Side-chain swaps in an antibody Fv against a DUF2277 protein

The target was the DUF2277 domain-containing protein of Labilithrix luteola.

Target sequence, whose residues are named without a prefix: MCRSIRVLHDFQPPTTEEEVRAAALQYVRKVSGMTKPTRGSTEAFERAVDEVEKATRLLLDALPPRDEPRTREGERAKARLRWQRRTA

Starting Fv, with heavy (HC) and light (LC) chains each numbered sequentially: VH: EVQLVESGGGLVQPGGSLRLSCAASGYTIYSYIMHWVRQAPGKGLEWIGGISVFAGTTIFSPKFKGRFTISADTSKNTAYLQMNSLRAEDTAVYYCARPFLKNPFDYWGQGTLVTVSS VL: DIQMTQSPSSLSASVGDRVTITCRASSSASNLRVHWYQQKPGKAPKLLIYSNKYLQSGVPSRFSGSRSGTDFTLTISSLQPEDFATYYCQQMLTGTTFGQGTKVEIK

Predicted starting complex, target first:
């Protein structure tokens, strides 16, 4: 679960709207304990996803570009090395 | 499919006013900054300003602050450029354009022509 | 705002020639990124190169971009007839500024 939320700032190819929303959704799923909203919680769940997405986008818009953009493969390689170190 | 369509251009006399529209489809304007860029005949691209409905802010090139305003109506998924006190040098094709975050402008409308002439 | 001084203002070249267009920024910021657009008469600009050197999807590999200090360069390695157009650079680090444009004419 914790590995499903990845760094979003400054990628080549550029970070997409879908990636930002997916991160927001994963956060809300994690903290609510729901993969999907239950009956009676749909509005609150979807509002939470929208607000987390909004906050995330405001942050990413305010951050300056890096000297070199990240790559998705480079970030996967870093995550693999962290996993290997934890299991050693 | 993302599309941007400008409208509202036409002939206007000096000192007049005109409101341009940029109707968006394929996405919600709430989520993206919308920019206005103009191009006088035979001249280069000139950024006017932009609106982030999401952030509740507008930004302008210093040249255009004061005479032009930018607004949006999310229920119509449309951004607007209000131009006042128009002059002959405001004659141009006006484009709307969209980035995501600090990305370059990857979607542009077709442009709408404004002619300021007596 | 950061100024982008583009040169040359126009050029003529033959099919197959190597063409180089330069934008000079008024800022030396290391994270300054320049985007390049192509515009044909009567059309909206089209993104070619983003963030100095990355090709937009669908753009031919004869287009390339680079940075050296405050100079940002668009290169067309072997000019084709369809490359007749005006080219613009853009920065978005502080506000948004376009270069003045370079008209490329095919002889």
């Amino acid at each position: 679960m914790c590995r499903s939320i990845r760094v979003l700032h400054d990628f080549q190819p550029p970070t997409t709207e879908e990636e930002v929303r997916a991160a927001a959704l994963q956060y809300v799923r994690k903290v609510s304990g729901m993969t999907k909203p239950t009956r009676g919680s749909t509005e609150a769940f979807e509002r939470a996803v929208d607000e987390v997405e909004k906050a995330t986008r405001l942050l990413l818009d305010a951050l300056p570009p890096r000297d070199e953009p990240r790559t998705r493969e480079g970030e996967r390689a870093k995550a693999r090395l962290r996993w290997q170190r934890r299991t050693a | 499919e993302v599309q941007l369509v400008e409208s509202g251009g036409g002939l206007v006399q000096p000192g007049g006013s005109l409101r341009l529209s940029c109707a968006a489809s394929g996405y919600t304007i709430y989520s993206y900054i919308m920019h206005w860029v103009r191009q006088a005949p035979g001249k280069g691209l000139e950024w006017i300003g932009g609106i982030s409905v999401f952030a509740g802010t507008t930004i302008f090139s210093p040249k255009f602050k004061g005479r032009f305003t930018i607004s949006a109506d999310t229920s119509k998924n449309t951004a607007y450029l209000q131009m006042n006190s128009l002059r002959a040098e405001d004659t141009a094709v006006y484009y709307c354009a969209r980035p995501f975050l600090k990305n370059p402008f990857d979607y542009w409308g077709q442009g709408t022509l404004v002619t300021v002439s007596s | 705002d950061i100024q982008m001084t583009q040169s040359p203002s126009s050029l003529s070249a033959s099919v197959g020639d190597r063409v180089t267009i330069t934008c000079r920024a008024s800022s030396s910021a290391s994270n300054l990124r320049v985007h390049w657009y192509q515009q044909k008469p009567g059309k909206a600009p089209k993104l070619l190169i983003y963030s100095n050197k990355y090709l937009q999807s669908g753009v031919p590999s004869r287009f390339s971009g680079s940075r050296s200090g405050t100079d940002f360069t668009l290169t067309i390695s072997s000019l084709q007839p369809e490359d007749f157009a005006t080219y613009y650079c853009q920065q978005m680090l502080t506000g948004t500024t376009f270069g003045q444009g370079t008209k490329v004419e095919i002889k």

Every structure and binding outcome here came from prediction, not measurement.

1. The first swap was HC S31Q, at a serine whose backbone hydrogen-bonded to target R57. Introducing it left the predicted affinity about the same, and the starting design remained the incumbent. The glutamine only grazed E17 and R57, so a longer neutral side chain apparently offered no net gain.

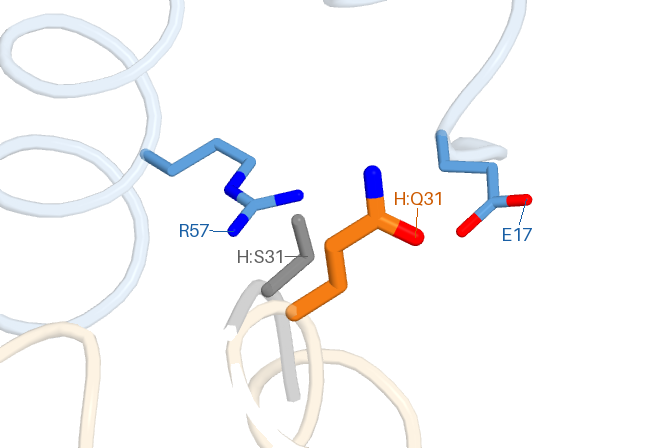
HC S31Q beside E17 and R57, with the old side chain gray, the new one orange and target residues blue. In every panel, a dashed line is a polar contact in that particular model; some don't hold up in repeat predictions, and the text doesn't count them.

2. In HC S31R/LC Y50V/LC L93P, the outgoing serine bonded to R57, the framework tyrosine lay against P14 and the leucine against P65. The set was predicted to improve binding and became the incumbent. HC R31 kept the backbone bond and formed salt bridges with D50 and E53, despite the like charge of R21 nearby. LC V50 scarcely reached Q12, and LC P93 still met P65. The salt bridges were a plausible cause, although no swap was isolated.

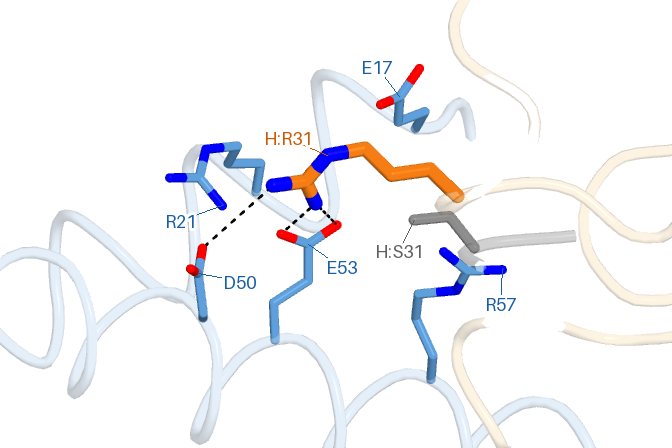
HC S31R among target E17, R21, D50, E53 and R57.

3. HC K102Y replaced a CDR-H3 lysine that rested on D61 and hydrogen-bonded to the backbone of D61 and L63. The result was a large decline in predicted binding, and the lysine stayed. The tyrosine merely brushed H9, L60 and L63, and HC R31 lost its bridge to D50. A rigid ring probably could not reach backbone carbonyls as the flexible amine had.

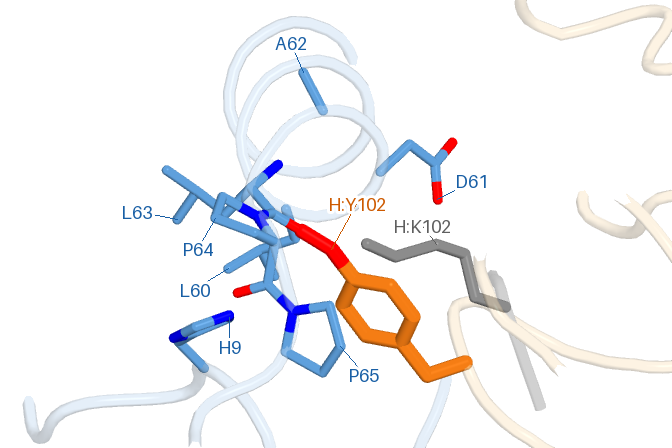
HC K102Y with target H9 and L60 through P65.

4. HC F54I/LC S30E/LC P93F altered a phenylalanine lying against K54 and R57, a serine hydrogen-bonded to D67 and a proline against P65. Computed binding was much weaker, and the incumbent stood. HC I54 retained only K54, LC E30 hardly met D67, and LC F93 found no stable partner. Lost packing and an acid placed near D67 may both have contributed.

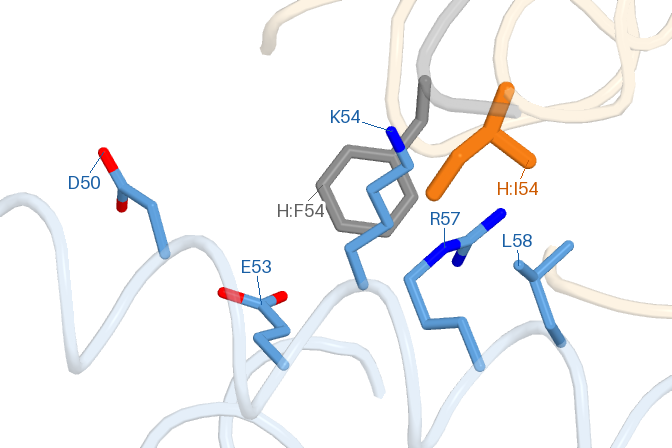
HC F54I with target D50, E53, K54, R57 and L58.

5. HC I33K changed a CDR-H1 isoleucine that had no lasting contact with the target. The modeled complex suggested tighter binding, and this design became the incumbent. The lysine formed a salt bridge with D61, probably turning an idle position into a useful one. Nearby contacts also shifted: HC N103 gained a hydrogen bond to the T15 backbone, while HC Y32 lost its bond to E17.

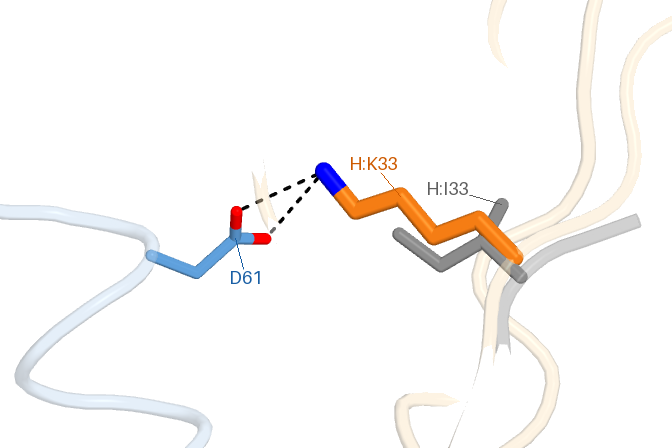
HC I33K beside target D61.

6. HC R31N/LC Y54S replaced an arginine, by then bridging E17 and E53, and a tyrosine that lay against Q12 and P69 and hydrogen-bonded to E68. Introducing the pair lowered the predicted affinity, so neither swap was kept. HC N31 hydrogen-bonded to E17 and R57, and LC S54 touched only Q12. The new neutral bonds seemingly did not make up for the lost charge pairs and aromatic surface.

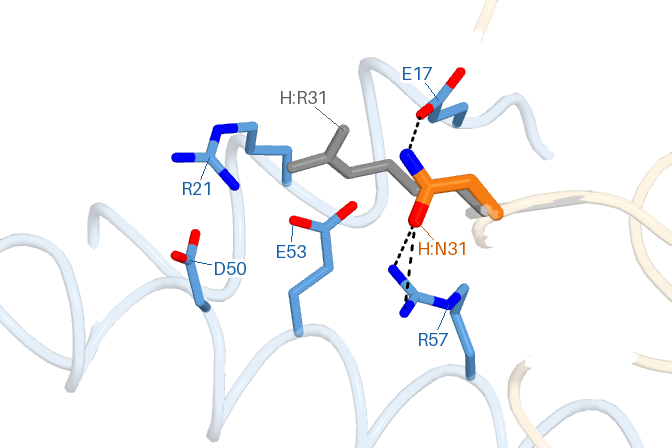
HC R31N among target E17, R21, D50, E53 and R57.

7. HC R31A/LC R33F removed the same HC arginine along with an LC arginine that bridged D10, rested on P65 and bonded to the R66 backbone. The pair was predicted to impair binding severely and was discarded. HC A31 now lay against K54 and L58, and LC F33 against Q12. These new partners suggested that the binder had shifted once the salt bridges were gone.

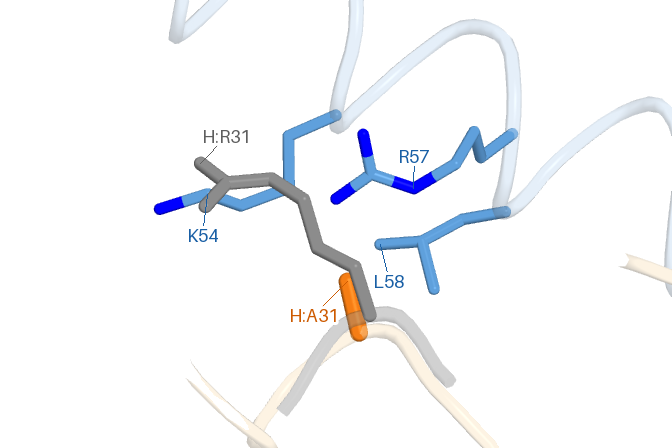
HC R31A with target K54, R57 and L58, the old binder laid onto the new pose.

8. HC N103D changed an asparagine that touched P14 and hydrogen-bonded to the T15 backbone. It brought no appreciable shift in predicted binding, and the asparagine was retained. The aspartate kept the P14 contact without the hydrogen bond, which implied that the bond contributed little.

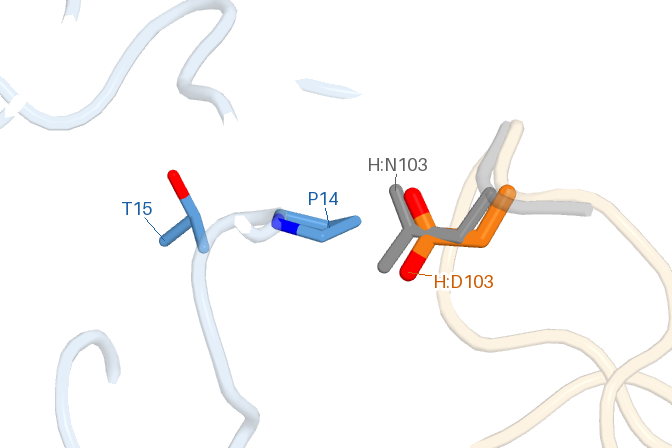
HC N103D beside target P14 and T15.

9. HC K33V/HC F105L/LC V50Y replaced the lysine paired with D61, a phenylalanine without stable target contact and a valine touching Q12. Computation gave much weaker binding, and the incumbent was unchanged. Neither new HC residue engaged the target. LC Y50 covered Q12 and P14, while LC Y54 lost its bond to E68. Losing the D61 bridge was a likely cost, given step 5, but the other swaps may have added to it.

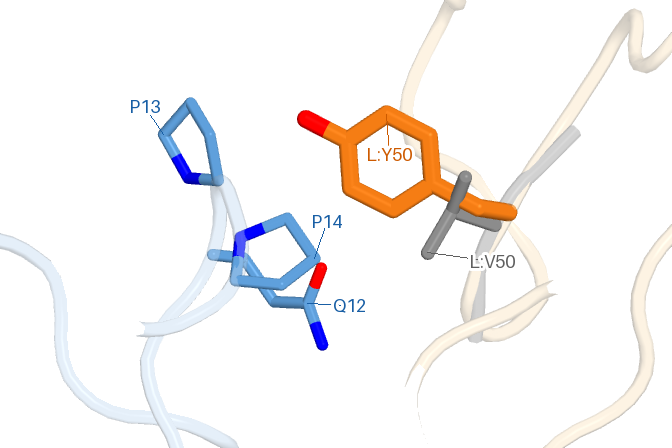
LC V50Y with target Q12, P13 and P14.

10. HC R31K/LC M92I exchanged the arginine bridging E17 and E53 and a CDR-L3 methionine with no persistent target contact. Modeling suggested that the pair tightened binding, and it became the incumbent. HC K31 reproduced the arginine's contacts, including its proximity to R21 and R57, and LC I92 also lacked a steady partner. The contacts did not explain the gain.

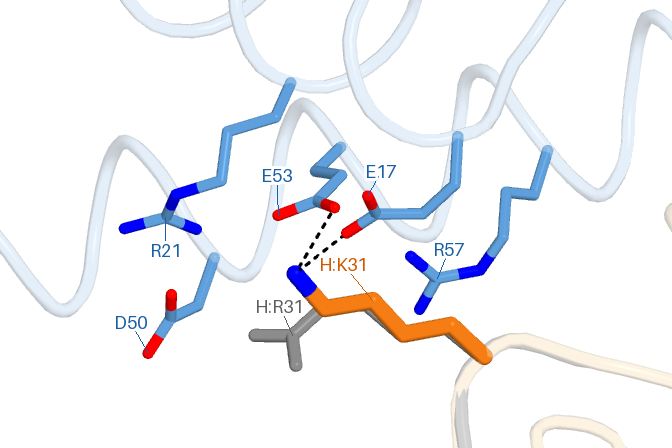
HC R31K among target E17, R21, D50, E53 and R57.

11. HC Y30P/LC Y54R replaced a tyrosine that grazed K54 and R57 and another that engaged Q12, E68 and P69. Introducing them sharply lowered the predicted affinity, and both were dropped. HC P30 grazed R57, LC R54 lay against Q12 and P13, and neighboring LC K53 lost its salt bridge to E68. The cause could have been the lost hold on E68 and P69, proline's constraint on CDR-H1, or both.

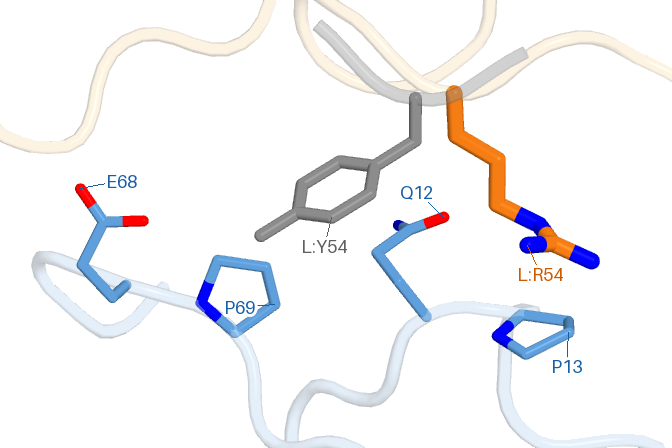
LC Y54R with target Q12, P13, E68 and P69.

12. HC K33L/LC S30R/LC R33L changed the lysine paired with D61, the serine bonded to D67 and the arginine engaging D10, P65 and R66. The set was predicted to impair binding greatly and was not kept. The variant could not be placed reliably on the target, so its contacts were unknown. Removing the partners of D61 and D10 together was a plausible reason.

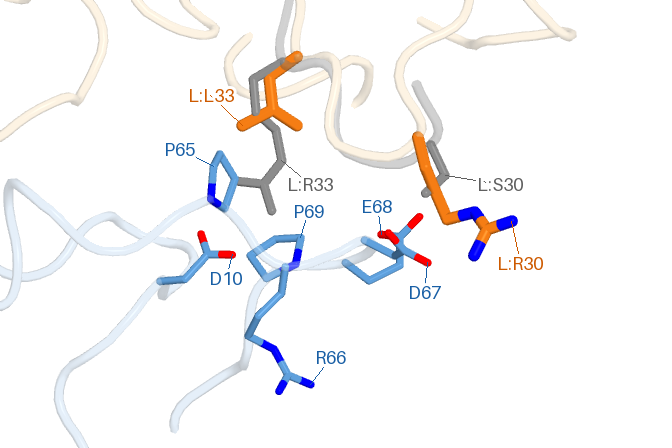
LC R33L/LC S30R with target D10 and P65 through P69, the variant laid onto the earlier design's pose.

13. HC L101V/LC Y54R shortened a leucine nestled against R57, L60 and D61 and again replaced the tyrosine at Q12, E68 and P69. A steep decline in predicted binding followed, and the incumbent stood. No dependable binding geometry emerged. Valine may have been too short to reach the helix, but LC Y54R, shared with step 11, was also suspect.

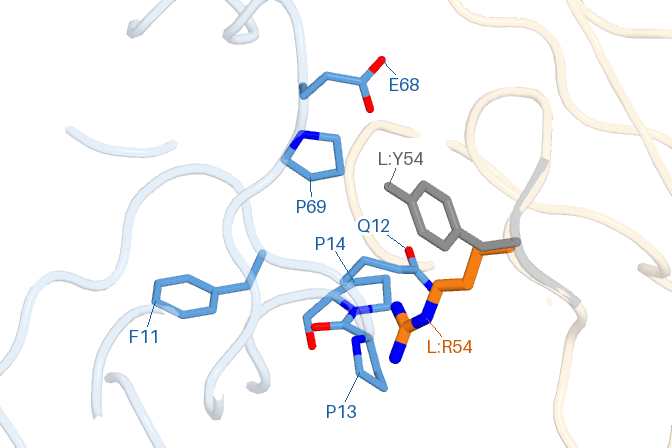
LC Y54R with target F11 through P14, E68 and P69, the variant laid onto the earlier design's pose.

14. HC K102Y was tried on the newer incumbent, whose lysine rested on D61 and bonded to the L63 backbone. Computed binding was weaker, and the lysine stayed. The tyrosine settled against P65, which LC R33 ceased to touch. The penalty was milder than in step 3, but ring contacts again seemed a poor substitute for bonding to the backbone.

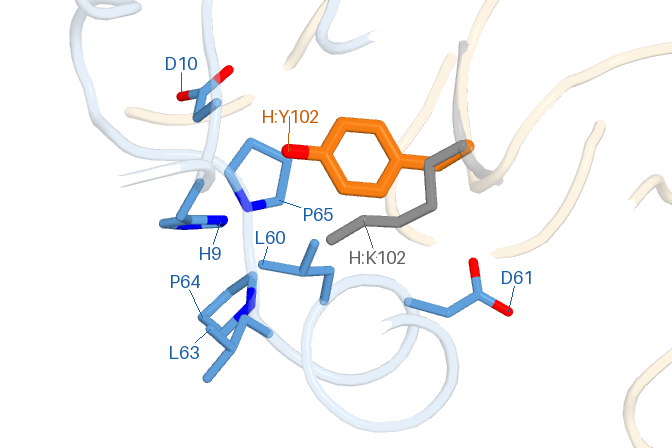
HC K102Y with target H9, D10, L60, D61 and L63 through P65.

15. HC K31S/HC K33I/HC N103S replaced the lysine bridging E17 and E53, the lysine bridging D61 and the asparagine at P14 and T15. The modeled complex indicated far looser binding, and the set was rejected. HC S31 still met E17 and R57 and HC S103 met P14, but HC I33 had no stable partner and HC K102 lost its bond to L63. The missing salt bridges probably mattered more than the T15 bond, which had appeared dispensable in step 8.

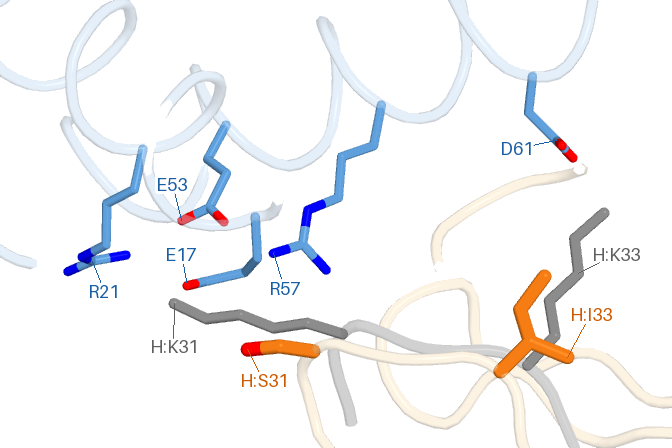
HC K31S/HC K33I with target E17, R21, E53, R57 and D61.

16. HC K31L changed only the lysine that lay against E17 and R57 and bridged E17 and E53. Introducing it greatly reduced the predicted affinity, so the lysine remained. The leucine rested on R57 and bonded to it through the backbone, while HC L101 lost contact with D61. New hydrogen bonds from HC Y30 to K54 and HC Y32 to E17 evidently did not compensate. This single swap pointed to a need for positive charge at HC 31.

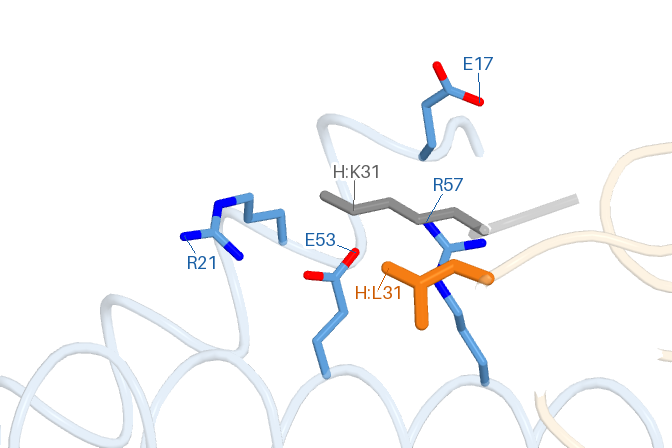
HC K31L among target E17, R21, E53 and R57.

17. HC K31S/LC V50Y restored the starting residues in place of that bridging lysine and a valine that skimmed Q12 and P14. The pair was predicted to impair binding markedly and was not adopted. HC S31 hydrogen-bonded to E17 and R57, and LC Y50 spread across Q12, P13 and P14. The lost charge pairs probably outweighed any added packing, although a cost from the tyrosine itself could not be excluded.

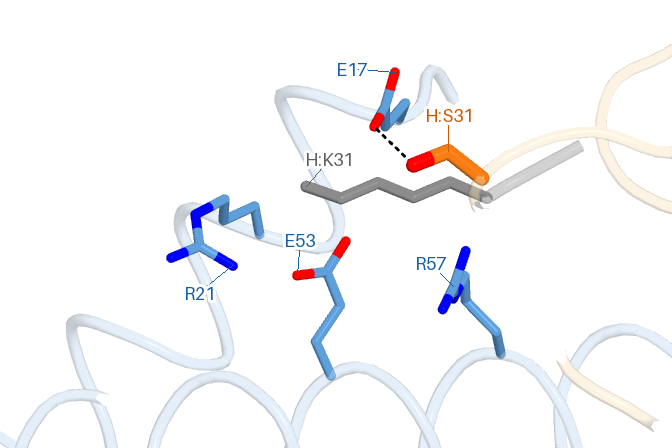
HC K31S among target E17, R21, E53 and R57.

The best design overall came from step 10. It carried HC S31K/HC I33K/LC Y50V/LC M92I/LC L93P and was predicted to bind far better than the starting Fv, with a confidently modeled interface.

Final sequence: VH: EVQLVESGGGLVQPGGSLRLSCAASGYTIYKYKMHWVRQAPGKGLEWIGGISVFAGTTIFSPKFKGRFTISADTSKNTAYLQMNSLRAEDTAVYYCARPFLKNPFDYWGQGTLVTVSS VL: DIQMTQSPSSLSASVGDRVTITCRASSSASNLRVHWYQQKPGKAPKLLIVSNKYLQSGVPSRFSGSRSGTDFTLTISSLQPEDFATYYCQQIPTGTTFGQGTKVEIK

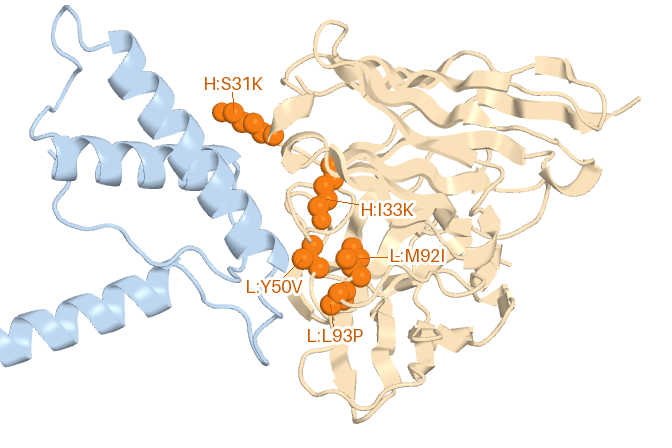
The whole final complex, with the target pale blue, the binder pale orange and side chains that differ from the start as orange spheres.

The predictions favored a binder that met the target's acidic residues with long, positively charged side chains. Single swaps supported lysine at HC 31, facing E17 and E53, and at HC 33, facing D61. Arginine made the same contacts at HC 31. Lysine was also preferred over tyrosine at HC 102, where it bonded to the L63 backbone. LC R33 against D10 and LC Y54 against Q12, E68 and P69 appeared worth keeping, although both were changed only alongside other swaps.

Around these charges, the model placed large hydrophobic side chains against the helices: HC F54 on R57 and L58, HC L101 on R57, L60 and D61, and the untested HC F100 across T15 through E17, V20 and R57. Small polar LC S30 and LC N31 bonded to the loop at D67 and P65, and LC K53 paired with E68. HC 103 tolerated aspartate, while the separate contributions of LC V50, LC I92 and LC P93 remained unresolved.

The predictions disfavored neutral residues at HC 31 and HC 33, tyrosine at HC 102, and every combination that replaced LC R33 or LC Y54 or put a charge at LC 30. Where a salt bridge was given up, new packing or neutral hydrogen bonds did not restore the predicted binding.